# Shaping a minibinder beside an amidohydrolase tryptophan

A tryptophan in a loop marks this site on the amidohydrolase-related domain-containing protein of Pseudorhodoplanes sinuspersici. All structures and binding effects described here are computed, not measured.

Target sequence: MSRPAEILADFHTRRKLDVPIYLHPAVPHDAVRGAYFQDYEKQFPSFARPAWGYTIENGTQAIRLILSGIFEHHPNLKIIVGHFGETLPFLVWRIDQALSRPGQKSLSFRDIFCRNFWVTTSGFFSNPALLCSVMEMGVDRILFAVDWPFVSESKPAVDWMRGVPLCDDDKVKILSGNAKRLLKM

Starting binder, 66 residues: GPEEFKKLIEEAKAEAKELGNEDADKYIKELEKLEKAFEEYGEDDENAYNSLMTRAQLVMAVIETQ

Predicted complex (target, then binder):
């Protein structure tokens, strides 16, 4: 089942709860894995996984979800993407420009991404990634997260957030306020 | 799997109770809602499990940053 079809089925099952859907990363499709990753997987097992493969697969699925038109039919559908959006905040301007060229279906890619998506800090204690995400999507779209049960990462992640170059109000939003609003807590 | 989710819920509830503030009940209610959803459809549906797990992790992060 394609990712847009899987998301739509899950949305119909949960629509009366009005809850966000997490777009979970996976290793790339076998054809992609074979073409670009397999040669190095023995030496670098993480290559097809968190080092790059998860980003390419999940980022591609997020793009495909937007291209499917699902947000035109379900404008309040809410998607969470981990790892600061799998690079998409860095790339959204370029993707939007390319998809705006003549001869293509009209699509407001950047507007949809910034309106319907939230990104988490999980696995990614990086000021450049954070600042890029804030500048592209706004502070309200960023959720503090760590990967439980790896609780040992909670302290380094909190320590990192204390030192980021954002005002205290924005730090509170990222640490808890945004999640409270999104989850209606 | 299912054991991880249940353990996260138990730990998050315990941490929420330690907050001792008015928001603790809100967090516990959210965790109970996730627990019910998990029992209803979370074990055999990978997308449902991942969404429930992520929501539980976000609630835990809220609790731990209070």
């Amino acid at each position: 089942m394609s990712r847009p079809a899987e998301i739509l089925a899950d949305f119909h099952t949960r629509r009366k709860l009005d809850v966000p859907i997490y777009l979970h990363p996976a290793v790339p499709h076998d054809a992609v894995r074979g073409a670009y990753f397999q040669d190095y997987e023995k030496q670098f097992p993480s290559f097809a996984r968190p080092a790059w493969g998860y980003t390419i697969e999940n980022g591609t699925q997020a793009i495909r979800l937007i291209l499917s038109g699902i947000f035109e039919h379900h404008p309040n559908l809410k998607i969470i993407v981990g790892h600061f959006g799998e690079t998409l905040p860095f790339l959204v301007w370029r993707i939007d420009q390319a998809l705006s060229r003549p001869g293509q279906k009209s699509l407001s890619f950047r507007d949809i991404f910034c309106r319907n998506f939230w990104v988490t800090t999980s696995g990614f204690f990086s000021n450049p990634a954070l600042l890029c995400s804030v500048m592209e999507m706004g502070v309200d779209r960023i959720l503090f997260a760590v990967d439980w049960p790896f609780v040992s990462e909670s302290k380094p992640a909190v320590d990192w957030m204390r030192g980021v170059p954002l005002c205290d109000d924005d730090k509170v939003k990222i640490l808890s306020g945004n999640a409270k609003r999104l989850l209606k807590m | 799997g299912p054991e991880e989710f249940k353990k996260l819920i138990e730990e998050a509830k315990a941490e929420a109770k330690e907050l001792g503030n008015e928001d603790a009940d809100k967090y516990i209610k959210e965790l109970e809602k996730l627990e019910k959803a998990f029992e209803e459809y979370g074990e055999d549906d990978e997308n449902a499990y991942n969404s429930l797990m992520t929501r539980a992790q976000l609630v835990m992060a809220v609790i731990e940053t209070q």

The binder meets the target mainly through helix 3, while helix 1 also reaches the tryptophan, W148. Each variant is made from, and compared with, the best design so far, called the template.

## 1. What do L8F and Q57M do together?

Binder L8 in helix 1 and Q57 in helix 3 both rest against target W148, and Q57 hydrogen-bonds to its backbone.

Prediction: The pair is expected to hurt. Both new side chains still touch W148, but the backbone bond disappears, as does the bond from binder Y27 to target K180. These losses may explain the result, though neither swap is isolated.

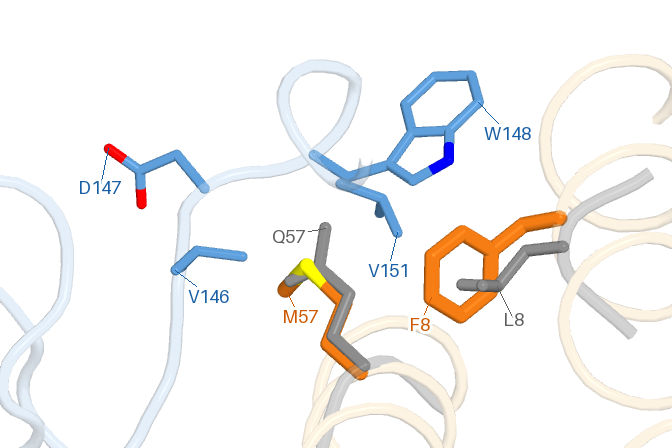
L8F and Q57M near target W148, with old side chains gray, new ones orange and target residues blue. These views use one predicted model apiece and draw its polar contacts as dashes; the description keeps to bonds found in a majority of the models.

## 2. How does A48V fare?

Binder A48, early in helix 3, has no steady target contact.

Prediction: Predicted binding is reduced. Valine finds no partner either, and binder Q57 stops packing against target W148. A beta-branched residue may suit this helix less well than alanine.

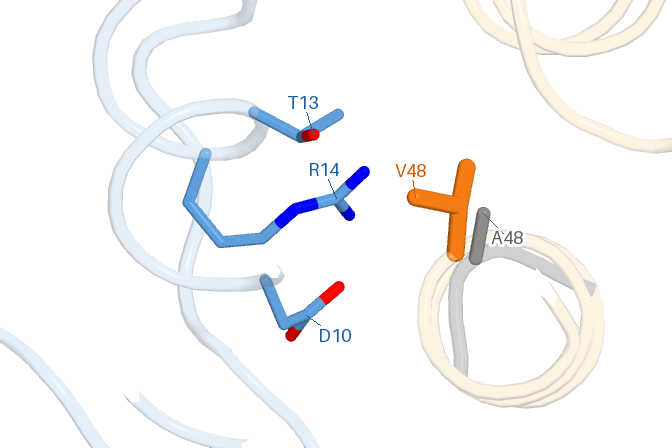
A48V near target D10, T13 and R14.

## 3. What follows from N47F with S51K?

In helix 3, binder N47 hydrogen-bonds to target R3, and S51 to the backbone of target Y22.

Prediction: This variant is predicted to be strongly deleterious. F47 lies against target E6, I7 and D10, and K51 forms a salt bridge with D10. These gains apparently cannot replace the original hydrogen bonds.

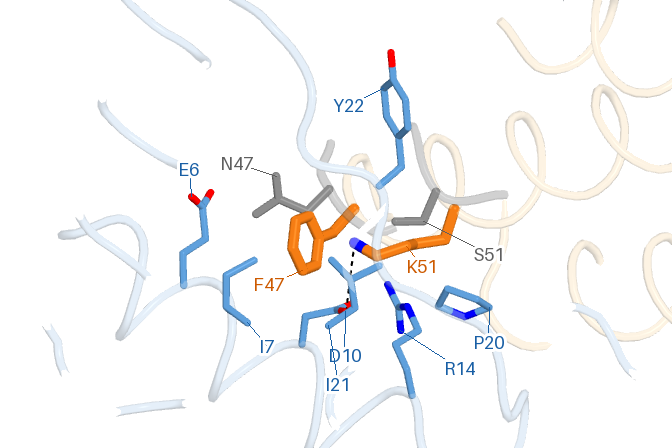
N47F and S51K near target E6, I7, D10 and Y22.

## 4. What does Y27W change?

Binder Y27 in helix 2 leans on target K180 and M185 and hydrogen-bonds to K180.

Prediction: The swap is expected to hurt considerably. Tryptophan keeps only the M185 contact, which binder E30 loses. Tyrosine's hydroxyl probably engages the lysine in a way the larger ring cannot.

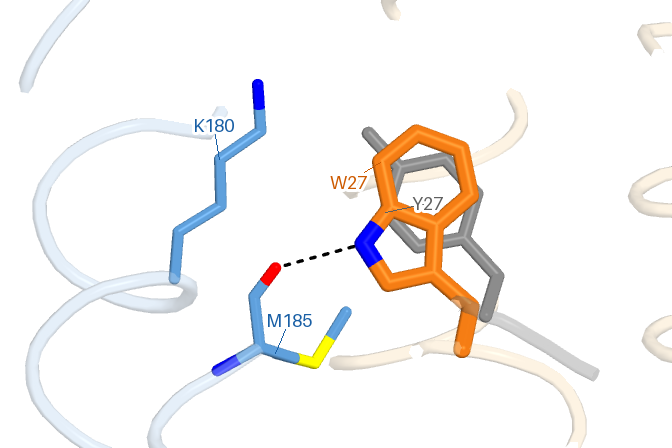
Y27W beside target K180 and M185.

## 5. How do A48K and S51M act together?

In helix 3, binder A48 lacks a steady partner, while S51 bonds to the backbone of target Y22.

Prediction: Predicted binding is greatly reduced. M51 touches target R14 but gives up the hydrogen bond, and K48 brings a positive charge near that same arginine. The lost bond, charge repulsion or both could be responsible.

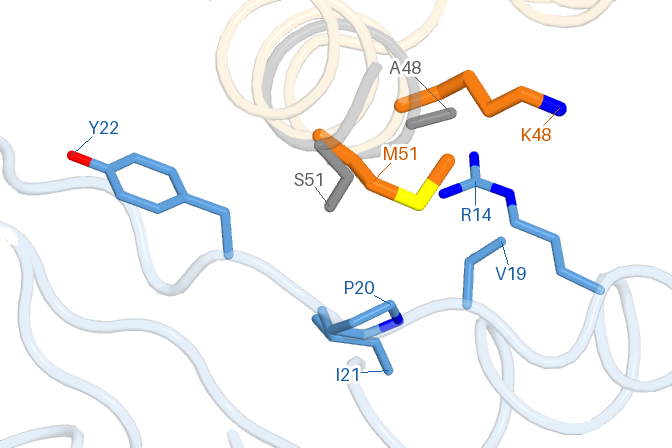
A48K and S51M near target R14 and Y22.

## 6. What happens with L8F and R55N?

Binder L8 in helix 1 touches target W148, and R55 in helix 3 lies against target V19.

Prediction: The pair is predicted to be beneficial, and both swaps enter the template. F8 stays on W148, while N55 hydrogen-bonds to the backbone of target P20. Since L8F also appears in variant 1, the new bond is a plausible cause, but neither swap is tested alone.

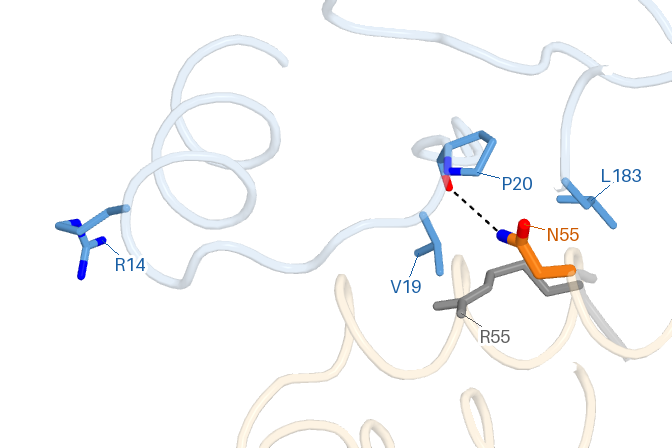
R55N near target V19 and P20.

## 7. What is the effect of S51L?

Binder S51 bonds to the backbone of target Y22, and this time it is swapped alone.

Prediction: Predicted binding is sharply reduced. Leucine meets target V19 and I21 but loses the bond, and binder N50 leaves target H24. As variants 3 and 5 also suggest, this position seems to need a small hydroxyl-bearing side chain.

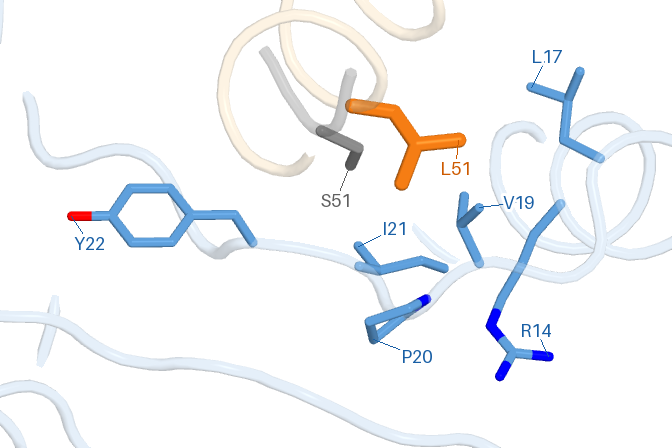
S51L near target V19, I21 and Y22.

## 8. What does E64M do?

Binder E64, near the end of helix 3, touches target V151.

Prediction: The swap is expected to help and is carried forward. M64 settles against target F150, whose aromatic ring probably suits a flexible, nonpolar neighbour better than a charged one.

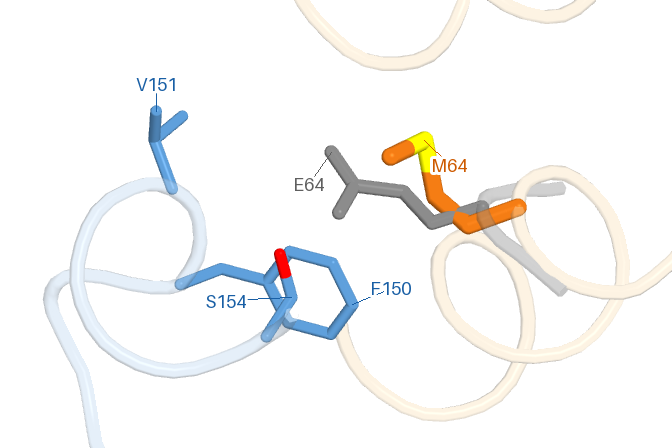
E64M beside target F150 and V151.

## 9. How do E11I and A61K fare?

Binder E11 in helix 1 has no steady contact in this template. A61 in helix 3 sits against target F144 and F150.

Prediction: Together they are predicted to be highly deleterious. I11 reaches target W148. K61 keeps F144, loses F150 and bonds to the backbone of target L175, while binder T65 loses its hold on F144 and L175. The long lysine may displace T65, although E11I could contribute too.

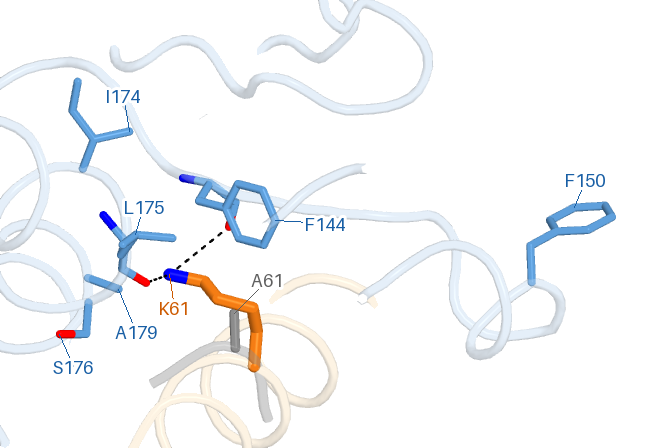
A61K among target F144, F150 and L175.

## 10. What comes of S51T with Q57M?

In helix 3, binder S51 bonds to the backbone of target Y22, while Q57 now only grazes target W148 and F150.

Prediction: Predicted binding is improved, and the template takes both swaps. T51 preserves the bond and adds contact with target I21, while M57 nestles against target V146, W148 and F150. Binder D23 also gains a salt bridge to target K180, and Q66 a hydrogen bond to target S176. Either swap may drive the gain. Unlike in variant 1, Q57 has no backbone bond to lose, which may make methionine more suitable now.

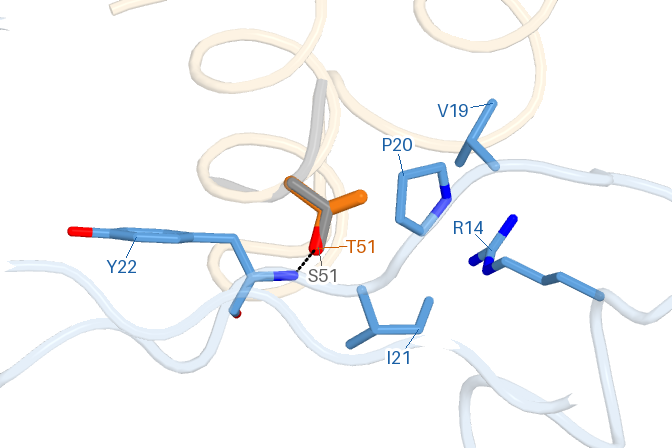
S51T near target I21 and Y22.

## 11. What does D23E do?

Binder D23 in helix 2 forms a salt bridge with target K180.

Prediction: The swap is predicted to be neutral, so the template keeps D23. Glutamate makes the same bridge, suggesting that either length of acidic side chain can reach.

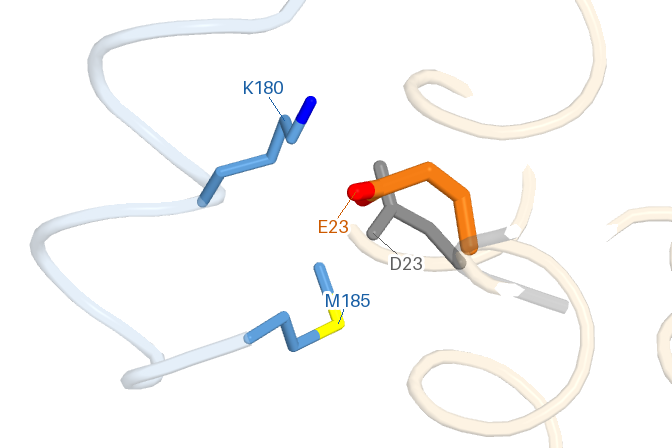
D23E near target K180 and M185.

## 12. How does T65S fare?

Binder T65 ends helix 3, resting on target L175 and hydrogen-bonding to its backbone.

Prediction: Serine is expected to hurt substantially. It only brushes target L175 and S176, the bond is gone, and binder M64 loses target F150. Threonine's methyl group probably both packs and holds the hydroxyl in position.

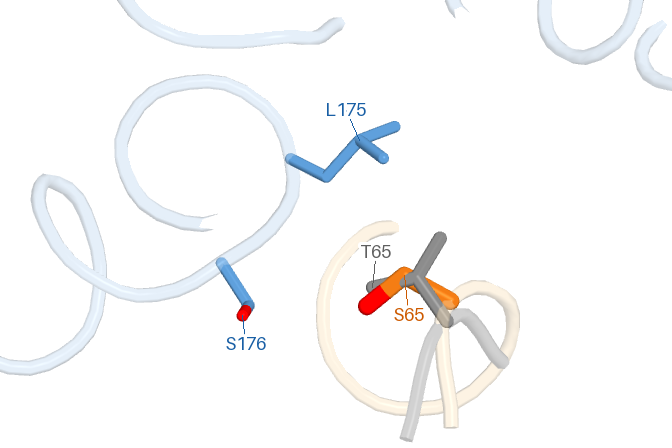
T65S beside target L175 and S176.

## 13. What happens with N47D and L58A?

In helix 3, binder N47 now has no steady partner, while L58 presses against target L143.

Prediction: Predicted binding is greatly reduced. The binder cannot be placed reliably on the target, so no new contacts explain the result. Lost leucine packing or an added negative charge near target E6 and D10 are possible causes.

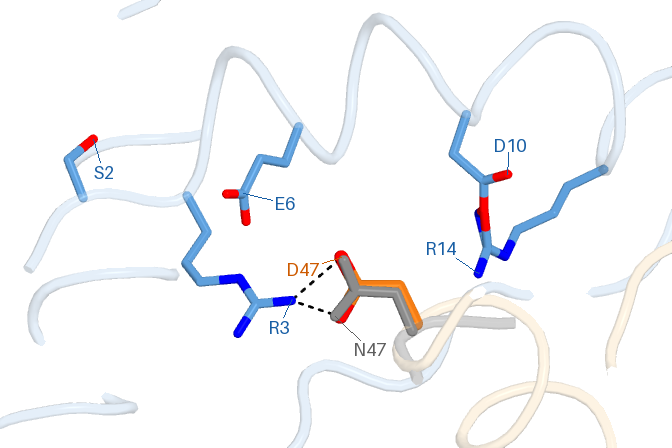
N47D near target R3, E6 and D10.

## 14. What is the effect of L34E?

Binder L34 in helix 2 makes only glancing contact with target V19.

Prediction: The swap is predicted to be strongly deleterious. Glutamate finds no steady partner, and binder F8, D23 and A37 lose contacts with target F150, K180 and L17, respectively. Such scattered changes suggest that leucine supports the binder's own fold.

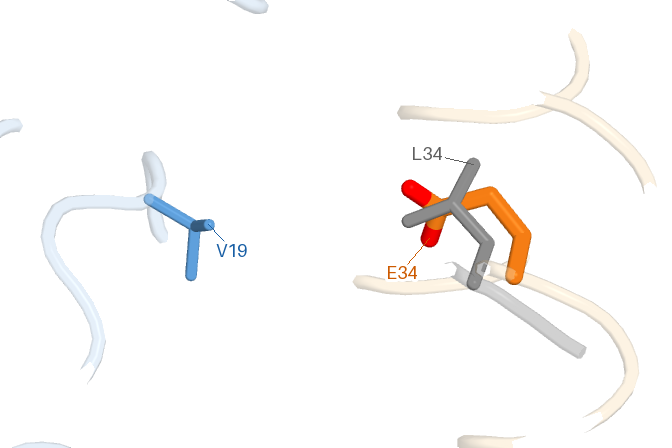
L34E near target V19.

## 15. What does L58R change?

Binder L58, midway along helix 3, sits on target L143.

Prediction: Arginine is expected to hurt badly. It touches target A145 instead, and binder N55 stops packing against target P20. A charge probably fits poorly in this nonpolar patch. Together with variant 13, this points to a need for hydrophobic bulk.

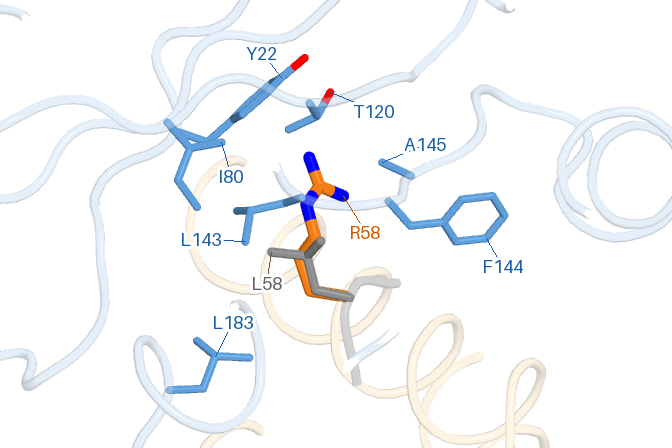
L58R among target Y22, L143 and A145.

## 16. How does M53R fare?

Binder M53 in helix 3 lies against target W148.

Prediction: Predicted binding is essentially unchanged, and M53 stays. Arginine also rests on the tryptophan, perhaps because its long side chain can cover the ring while its charge remains exposed to water.

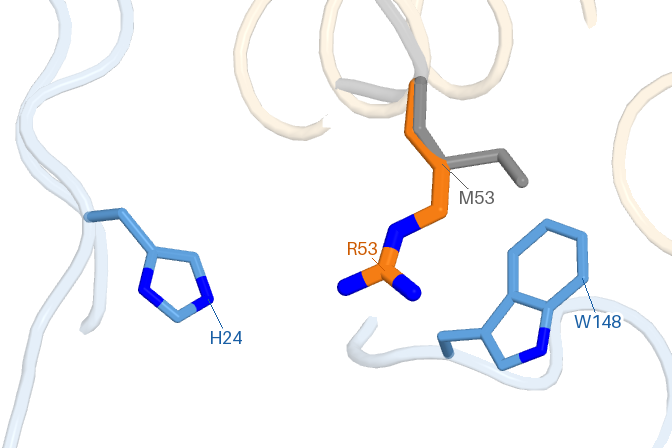
M53R near target H24 and W148.

## What does this target want from a binder?

The best design is variant 10, carrying L8F, S51T, R55N, Q57M and E64M. Its predicted binding is greatly improved over the start, and its interface is modelled with confidence.

Final sequence: GPEEFKKFIEEAKAEAKELGNEDADKYIKELEKLEKAFEEYGEDDENAYNTLMTNAMLVMAVIMTQ

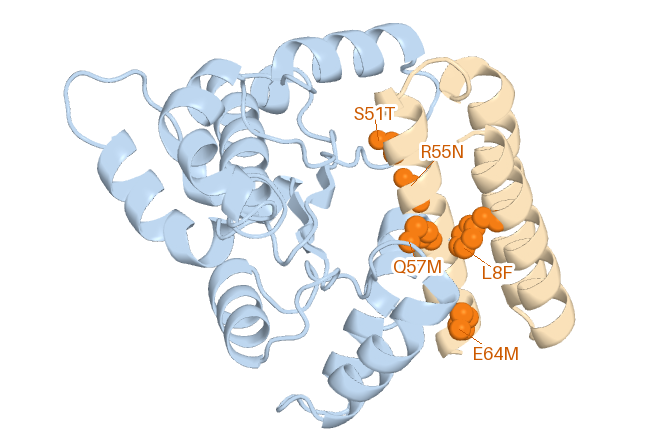
The final complex, with the target pale blue, the binder pale orange and side chains that differ from the start as orange spheres.

The predictions favor nonpolar side chains around target W148 and F150, supplied here by binder F8, M57 and M64, though only M64's benefit is isolated. Along helix 3 they favor leucine at 58 against target L143 and probably a small residue at 61.

They also favor short polar side chains that bond to the target's backbone: binder T51 to Y22, N55 to P20 and T65 to L175. From helix 2, tyrosine at 27 and either acidic residue at 23 suit target K180.

Binder position 53 tolerates arginine, but the predictions argue against charge at 34 or 58, valine at 48, serine at 65, and larger side chains that sacrifice the hydrogen bonds at 27 or 51.